Variants of a minibinder against the C-terminal domain of 2-oxoglutarate dehydrogenase E1

The target is the 2-oxoglutarate dehydrogenase E1 component/KDG C-terminal domain-containing protein from Bilateria.

Target sequence: MFQRIIPDSSVASQSPQNVKKVIFCSGKVYYDLKKAREDRKLENDITITRVEQISPFPYDLIKSECAKYPNAQLSWAQEEHKNQGPWFYVQPRFETALTGSRDVVYVGRPTAASPATGSKAQHLKELSHLLDDAMAL
Starting binder sequence: MSIRERIEELRSAGGDDLETLEMMKDAVVAIAEEADAEGDEESLEQLKELLIELSGRYERRKAAQ

In silico complex, binder last:
């Protein structure tokens, strides 16, 4: 059965009032986020929800998912530069789903100043910084 | 020493203080530059995993101080 979002199934989801951060993401960056959470022993503090269908945006499911975690900071994490991934599409739709009541914090690389030409070593460094930001409480 | 041997040396290295962990993270990046120059995709993947692990150790140690 196709799921438009995949909710977190970790131990954190069992105590939603105690969750400090909800990370929404799409694609393979999920696996890096999951590993970073495990390595840093944050499975009780951070949930990760996968958005499998960005368009059409799943307003109903996003609203429900955010409502589960009333005390959490909401964030969107992506591996693409800010202007090259879904952020500018999802941000206003998150705002609509939440009726402007809660902010969603962007986690990722800044807007690209020039065509992406960086080395793979630079990419690894940027990913590490992204994961540090994602896991920051 | 080969790229693979340097990766394994870092994996087995002791030291959990912030200064040592920061030095090891810097070493991973330097080795990644060499692996990238040689087109060694397998080593780049291993270096990614190692950098994520070292960053986690760094942040946990920092939080404990």
């Amino acid at each position: 059965m196709f799921q438009r979002i995949i909710p977190d199934s970790s131990v954190a989801s069992q105590s939603p009032q105690n969750v400090k951060k909800v990370i929404f993401c799409s694609g393979k960056v999920y696996y890096d986020l999951k590993k970073a959470r495990e390595d840093r022993k944050l499975e009780n503090d951070i949930t990760i929800t996968r958005v499998e269908q960005i368009s059409p945006f799943p307003y109903d499911l996003i609203k429900s998912e955010c409502a589960k975690y009333p005390n959490a900071q909401l964030s969107w994490a992506q591996e693409e530069h800010k202007n090259q991934g879904p952020w500018f599409y999802v941000q206003p739709r998150f705002e609509t789903a939440l009726t402007g009541s809660r902010d969603v914090v962007y986690v990722g690389r800044p807007t690209a100043a020039s065509p992406a030409t960086g080395s793979k070593a630079q990419h690894l460094k940027e990913l590490s910084h992204l994961l540090d930001d994602a896991m920051a409480l | 020493m080969s790229i693979r041997e340097r990766i394994e040396e870092l994996r087995s290295a002791g030291g959990d203080d912030l200064e040592t962990l920061e030095m090891m993270k810097d070493a991973v990046v330097a080795i990644a530059e060499e692996a990238d120059a040689e087109g060694d995709e397998e080593s780049l993947e291993q270096l990614k995993e190692l950098l994520i692990e070292l960053s986690g150790r760094y942040e946990r140690r920092k939080a404990a101080q």

Every structure and every outcome described here is computed; nothing has been measured in the laboratory.

1. The first variant puts asparagine in place of Ser55, on the binder's third helix. It ranks worse than the starting design, which stays the running best. Ser55 hydrogen-bonds to the target's Ser128, whereas the model finds no reliable placement for Asn55. A likely reason is size: serine is small, and the bulkier asparagine may not fit in the same space.

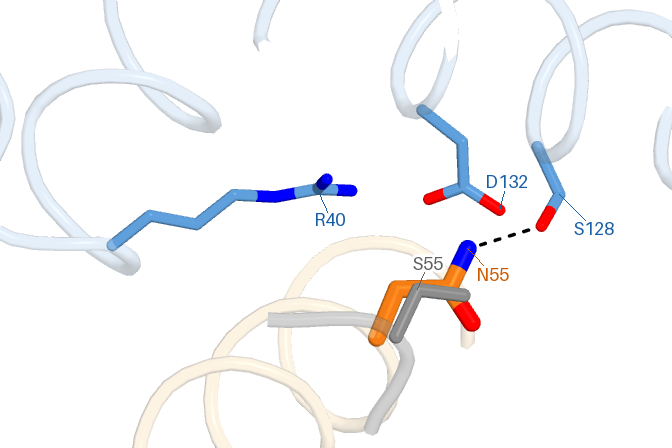
Asparagine in place of Ser55, with the old side chain in gray, the new one in orange and the target's Arg40, Ser128 and Asp132 in blue. Throughout, dashed lines are the polar contacts of just the one model drawn; the text goes by what most predictions agree on, which may be fewer bonds.

2. The next variant makes two changes: arginine in place of Met23, on helix 2, and alanine in place of Gly56, on helix 3. Together they are predicted to be highly advantageous, and both are carried into the new running best. Position 23 has no lasting contact with the target before or after. Gly56 only just reaches the target's Arg40, while Ala56 rests against both Asp39 and Arg40. Nearby, Lys48 gains packing against the target's Asp32, and Arg60 loses its packing on Arg40. Alanine also generally suits a helix better than glycine, which may contribute, but the pair was not separated, so neither change can claim the gain.

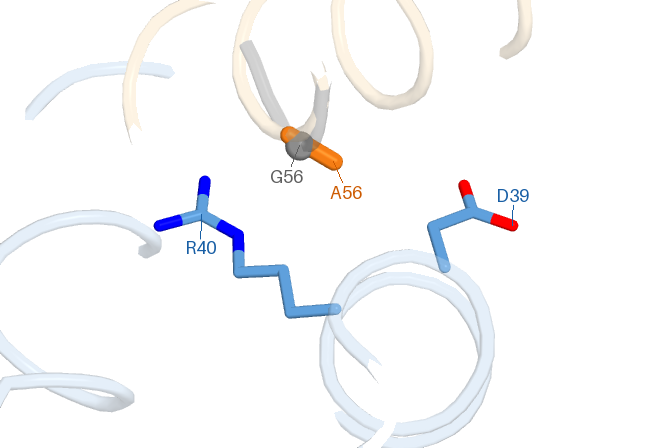
Alanine in place of Gly56, beside the target's Asp39 and Arg40.

3. Here asparagine takes the place of Ala56, the helix 3 residue introduced a moment ago. The change is predicted to be severely damaging, and the running best keeps its alanine. Ala56 sits against the target's Asp39 and Arg40; Asn56 has no position the model can settle on. The space here probably suits a small, nonpolar side chain better than a larger, polar one.

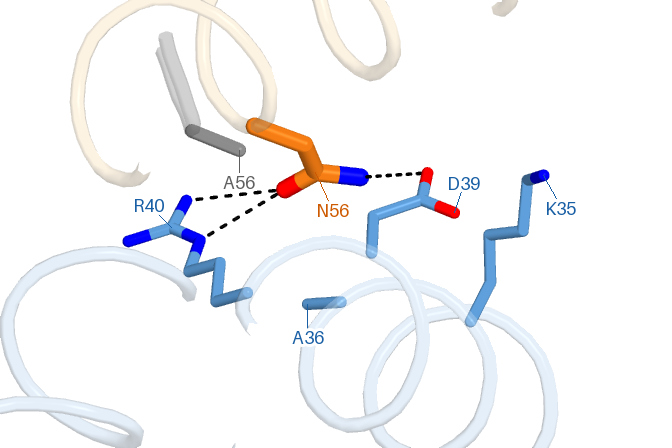
Asparagine in place of Ala56, near the target's Lys35, Ala36, Asp39 and Arg40.

4. This variant returns to position 55, with threonine in place of Ser55. It ranks far worse, so serine stays. Threonine keeps the hydroxyl group that serine uses to hydrogen-bond with the target's Ser128, yet the model cannot place it with confidence. Since threonine differs from serine only by an added methyl group, even that much extra bulk may be too much here.

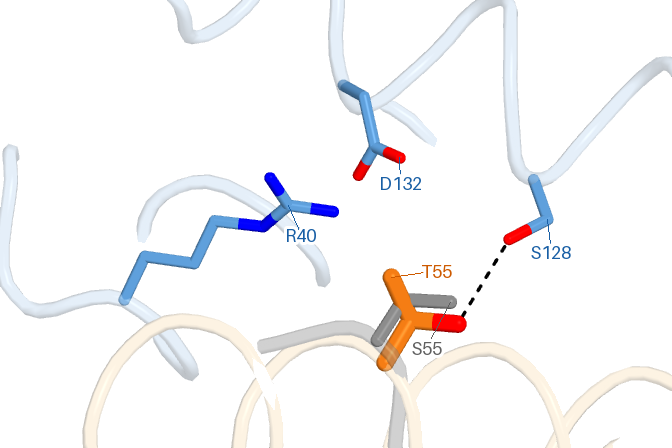
Threonine in place of Ser55, near the target's Arg40, Ser128 and Asp132.

5. Now tyrosine replaces Ile52, on helix 3. This is expected to hurt binding badly, and the running best is unchanged. Ile52 packs against the target's Asp32, Lys35, Ala36 and Leu131. Tyr52 gains a hydrogen bond to Asp32 and still touches Asp32 and Leu131, but gives up Lys35 and Ala36. Its neighbors suffer too: Lys48 loses packing on Asp32 and Leu127, and Glu53 loses packing on Lys35. The large aromatic ring probably fits poorly where the more compact isoleucine sat, and one new hydrogen bond does not make up for it.

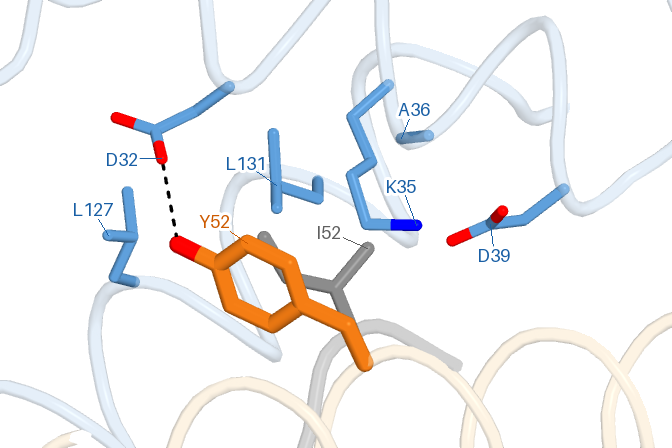
Tyrosine in place of Ile52, among the target's Asp32, Lys35, Ala36, Asp39, Leu127 and Leu131.

6. Tyrosine is tried again one position earlier, in place of Leu51. The variant ranks worse, and leucine is kept. Judged by its own contacts, Tyr51 looks good: it holds on to the target's Leu124 and Ser128 and adds Lys125. Ile52 also picks up Leu127. The losses lie elsewhere, as Ala32 leaves Ala121, Glu41 gives up its salt bridge with Lys120, and Lys48 loses packing on Asp32. Those losses may account for the result, though the contacts do not prove it.

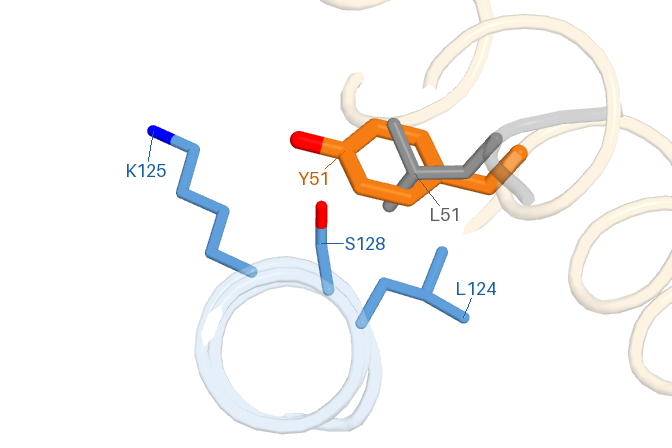
Tyrosine in place of Leu51, near the target's Leu124, Lys125 and Ser128.

7. In this variant threonine replaces Glu53, on helix 3. The change is predicted to be helpful, and Thr53 joins the running best. Glu53 packs on the target's Lys35 and forms a salt bridge with it, but its negative charge also lies close to the target's Asp39. Thr53 hydrogen-bonds to both Lys35 and Asp39. Arg60 loses a hydrogen bond to the backbone of Asp39 along the way. Removing the repulsion between two negative charges, while keeping polar contact with both residues, is a plausible source of the gain.

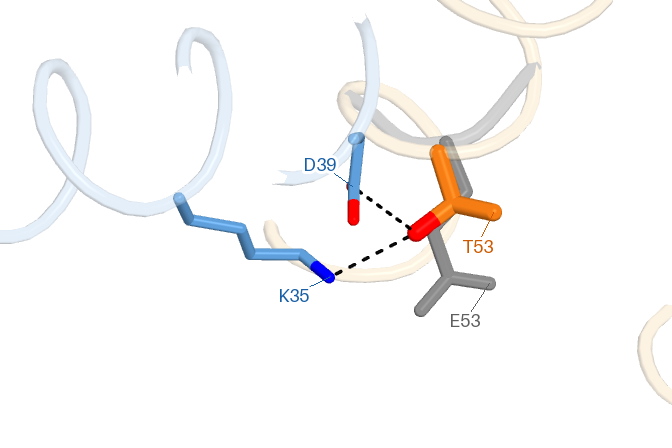
Threonine in place of Glu53, beside the target's Lys35 and Asp39.

8. Two leucines arrive together on helix 3, one in place of Glu41 and one in place of Lys48. The pair ranks worse, and neither is kept. Glu41 forms a salt bridge with the target's Lys120; Leu41 merely packs against that residue. Lys48 pairs with the target's Asp32 and packs on Asp32, Leu124 and Leu127; Leu48 keeps the two leucines but loses Asp32. The loss of two charge pairs is a reasonable explanation, though the variant cannot say which matters more.

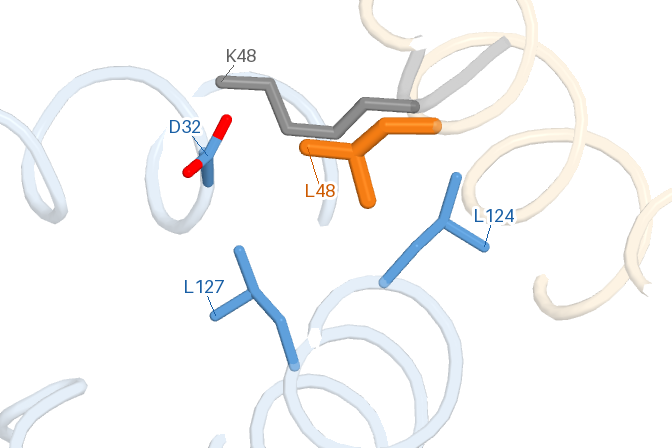
Leucine in place of Lys48, near the target's Asp32, Leu124 and Leu127.

9. Glutamine now stands in place of Thr53. This is predicted to be very harmful, and threonine remains. The hydrogen bonds to the target's Lys35 and Asp39 disappear, leaving Gln53 with only a marginal contact to Asp39. Arg60 regains its hydrogen bond to the backbone of Asp39, but Lys48 and Ile52 lose packing on Asp32, and Glu49 loses Lys35. Glutamine is polar too, so polarity alone is not enough; its greater length may suit this spot less well.

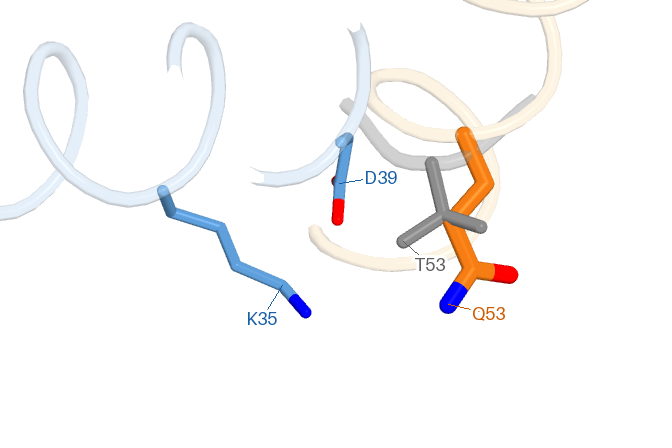
Glutamine in place of Thr53, beside the target's Lys35 and Asp39.

10. The next variant combines glutamine in place of Ala32, on helix 2, with arginine in place of Glu49, on helix 3. It ranks far worse, and both changes are dropped. Ala32 rests on the target's Ala121, and Glu49 packs on the target's Lys35. Neither replacement has a placement the model trusts. Arg49 would bring a positive charge towards the positive Lys35, which may be part of the problem, but the two changes were not tested apart.

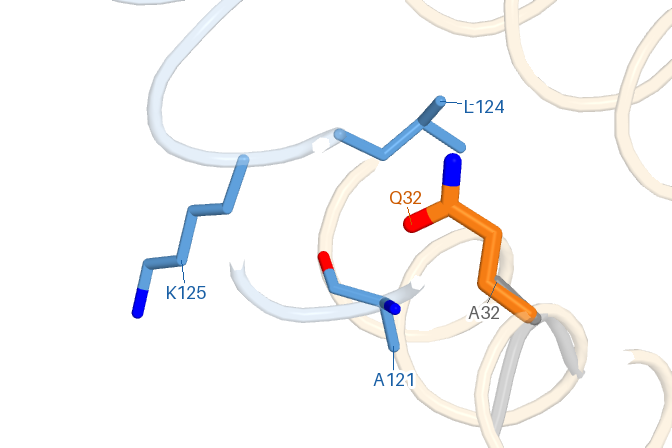
Glutamine in place of Ala32, with the variant laid onto the earlier design's pose near the target's Ala121, Leu124 and Lys125.

11. Alanine in place of Arg61, near the end of helix 3, is predicted to be tolerated: the variant ranks about level with the running best, which is left as it was. Neither Arg61 nor Ala61 has a lasting contact with the target, which fits the neutral result. The one difference is that neighboring Arg60 regains a hydrogen bond to the backbone of the target's Asp39, with no visible benefit to the ranking.

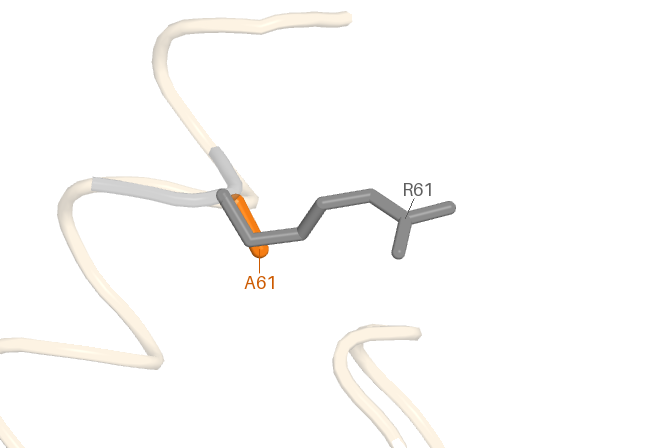
Alanine in place of Arg61, where no target residue is close enough to be drawn.

12. This variant pairs serine in place of Ala30, on helix 2, with valine in place of Lys48, on helix 3. It is expected to hurt a great deal, and neither change is carried forward. Position 30 has no lasting target contact in either form. Val48 keeps packing on the target's Leu124 but loses Leu127 and everything Lys48 had with Asp32, including the salt bridge. Val29 gains Ala121, and Arg60 gains a hydrogen bond to the backbone of Asp39. The missing charge pair is a likely contributor, although the two changes remain unseparated.

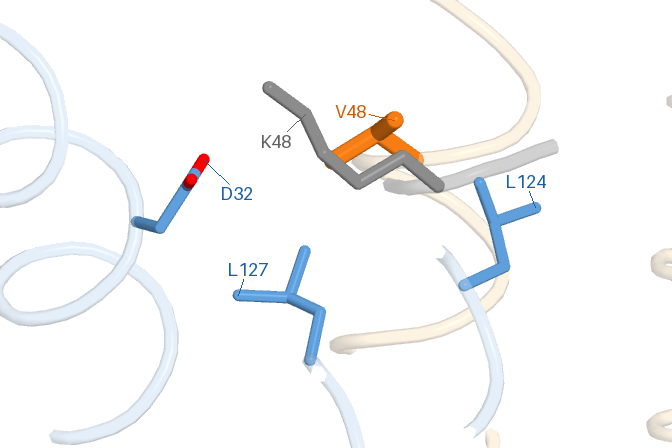
Valine in place of Lys48, near the target's Asp32, Leu124 and Leu127.

13. Leucine in place of Ala32 comes together with arginine in place of Ala56. The pair is predicted to be severely damaging, and both alanines stay. The binder now settles in a different pose: Leu32 packs on the target's Tyr59 and Thr96 rather than Ala121, and Arg56 has no lasting contact where Ala56 met Asp39 and Arg40. Two larger side chains at closely packed positions may have pushed the binder off its original site, but which one is responsible is unknown.

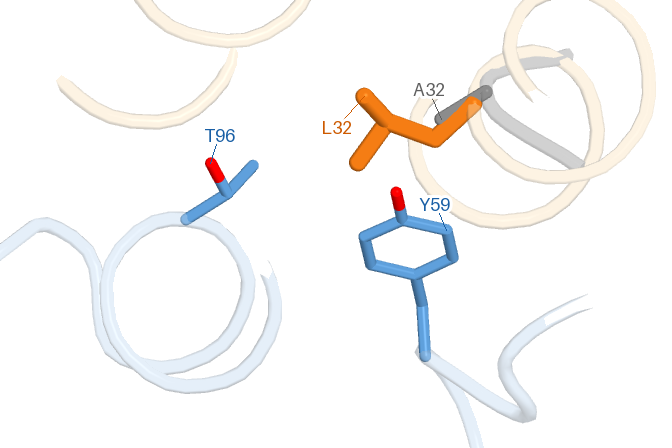
Leucine in place of Ala32, with the old binder laid onto the new pose near the target's Tyr59 and Thr96.

14. Two conservative changes on helix 3 follow, isoleucine in place of Leu47 and valine in place of Ile52. Together they rank far worse, and the running best is unchanged. Leu47 makes only slight contact with the target's Leu124, while Ile52 packs on Asp32, Lys35, Ala36 and Leu131. The model places neither new side chain reliably. Valine is smaller than isoleucine and may fill the space at position 52 less well, but the variant does not isolate that change.

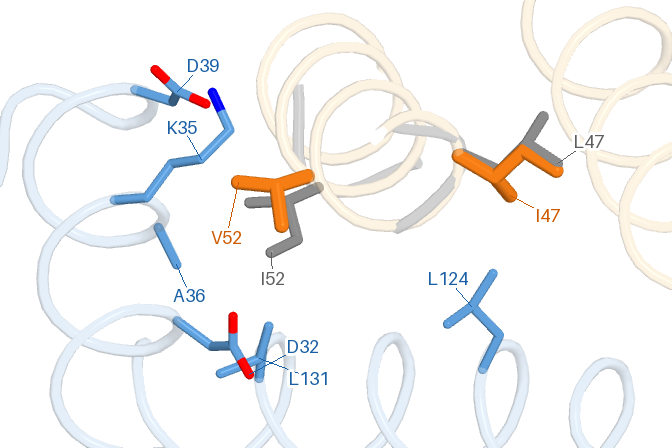
Valine in place of Ile52 and isoleucine in place of Leu47, with the variant laid onto the earlier design's pose near the target's Asp32, Lys35, Ala36, Asp39, Leu124 and Leu131.

15. Valine in place of Thr53 is a nearly pure test of one hydroxyl group, since the two side chains are so similar in size and shape. The change is predicted to be strongly damaging, and threonine holds its place. Val53 only grazes the target's Lys35 and Asp39 and can hydrogen-bond to neither. Arg60 gains packing on Arg40, but Lys48 and Ile52 lose packing on Asp32, and Glu49 loses Lys35. The lost hydrogen bonds are the most likely cause.

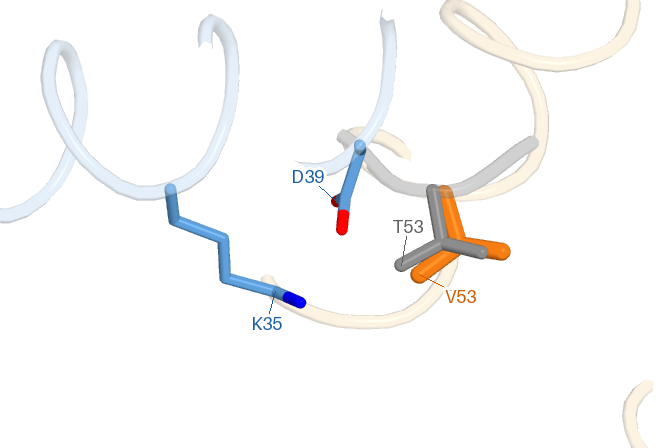
Valine in place of Thr53, beside the target's Lys35 and Asp39.

16. This variant has aspartate in place of Glu33, on helix 2, and alanine in place of Arg60, on helix 3. It ranks better, and both changes enter the running best. Glu33 only packs on the target's Ala121; Asp33 keeps that contact and hydrogen-bonds to the backbone of Lys120 and Ala121. Arg60 packs on the target's Lys41, and Ala60 touches nothing lastingly. Val29 gains Ala121, and Ala32 trades Ala121 for Lys120. Asp36 loses its hydrogen bond to the backbone of Lys120, and Glu41 loses its salt bridge there. Asp33's new hydrogen bonds may outweigh these losses, but the shared credit cannot be divided.

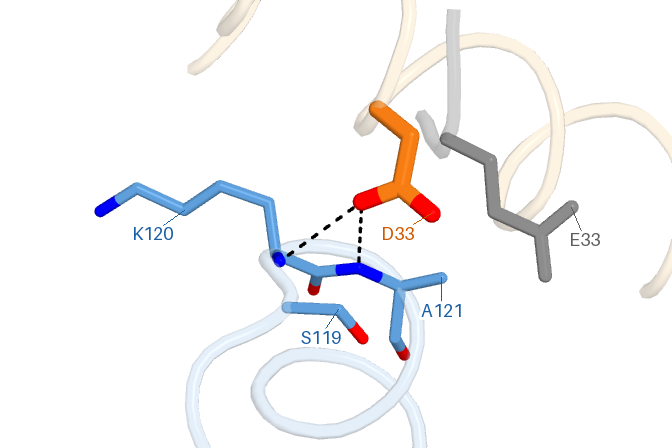
Aspartate in place of Glu33, near the target's Ser119, Lys120 and Ala121.

17. Phenylalanine in place of Leu51 is joined by glutamine in place of Glu59, both on helix 3. The pair is predicted to be harmless, ranking about the same, and the running best stays as it is. Phe51 keeps the target's Leu124 and Ser128. Glu59 sits near the like-charged Asp132, whereas Gln59 packs on it and hydrogen-bonds to it. Val29 gains Leu124 and Ile52 gains Leu127, while Ala32 loses Lys120. On paper the contacts improve, and they do not explain why the ranking stands still.

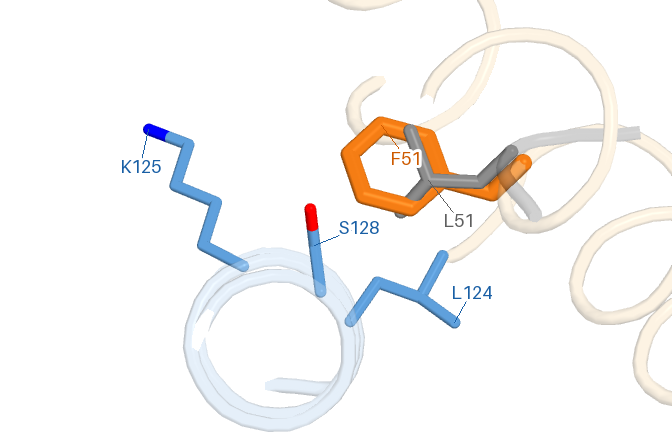
Phenylalanine in place of Leu51, near the target's Leu124, Lys125 and Ser128.

The overall best is therefore the variant from trial 16. It carries Arg23, Asp33, Thr53, Ala56 and Ala60, and is predicted to bind far better than the starting design.

Final binder sequence: MSIRERIEELRSAGGDDLETLERMKDAVVAIADEADAEGDEESLEQLKELLITLSARYEARKAAQ

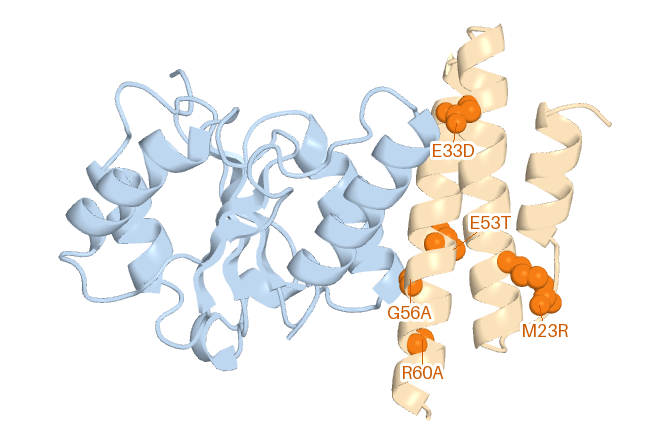
The whole final complex, with the target in pale blue, the binder in pale orange and the side chains that differ from the start as orange spheres.

What this target wants from a binder, as far as the predictions go, is a closely fitted helix 3 supported by helix 2. Helix 3 lies along two stretches of the target, Asp32 to Arg40 and Lys120 to Asp132. The clearest lessons come from changes made alone. Position 53 favors threonine, small and able to hydrogen-bond to Lys35 and Asp39; glutamine and valine both fail there. Position 55 favors serine, and position 56 a small alanine rather than asparagine. Position 52 favors isoleucine over tyrosine, and probably over valine. Position 51 favors leucine over tyrosine, while phenylalanine appears acceptable alongside Gln59.

Other lessons are less certain because changes came in pairs. Position 48 seems to need a positive charge for Asp32, with enough length to pack on Leu124 and Leu127. Position 49 probably should stay negative, facing Lys35. On helix 2, position 32 seems to want a small alanine, and position 33 an aspartate that can reach the backbone of Lys120 and Ala121. Position 61 looks free to vary.

The predictions therefore favor avoiding extra bulk at positions 55 and 56, loss of hydrogen bonding at 53, and loss of the charge at 48. They also caution against counting contacts alone, since several variants gain some and still rank no better.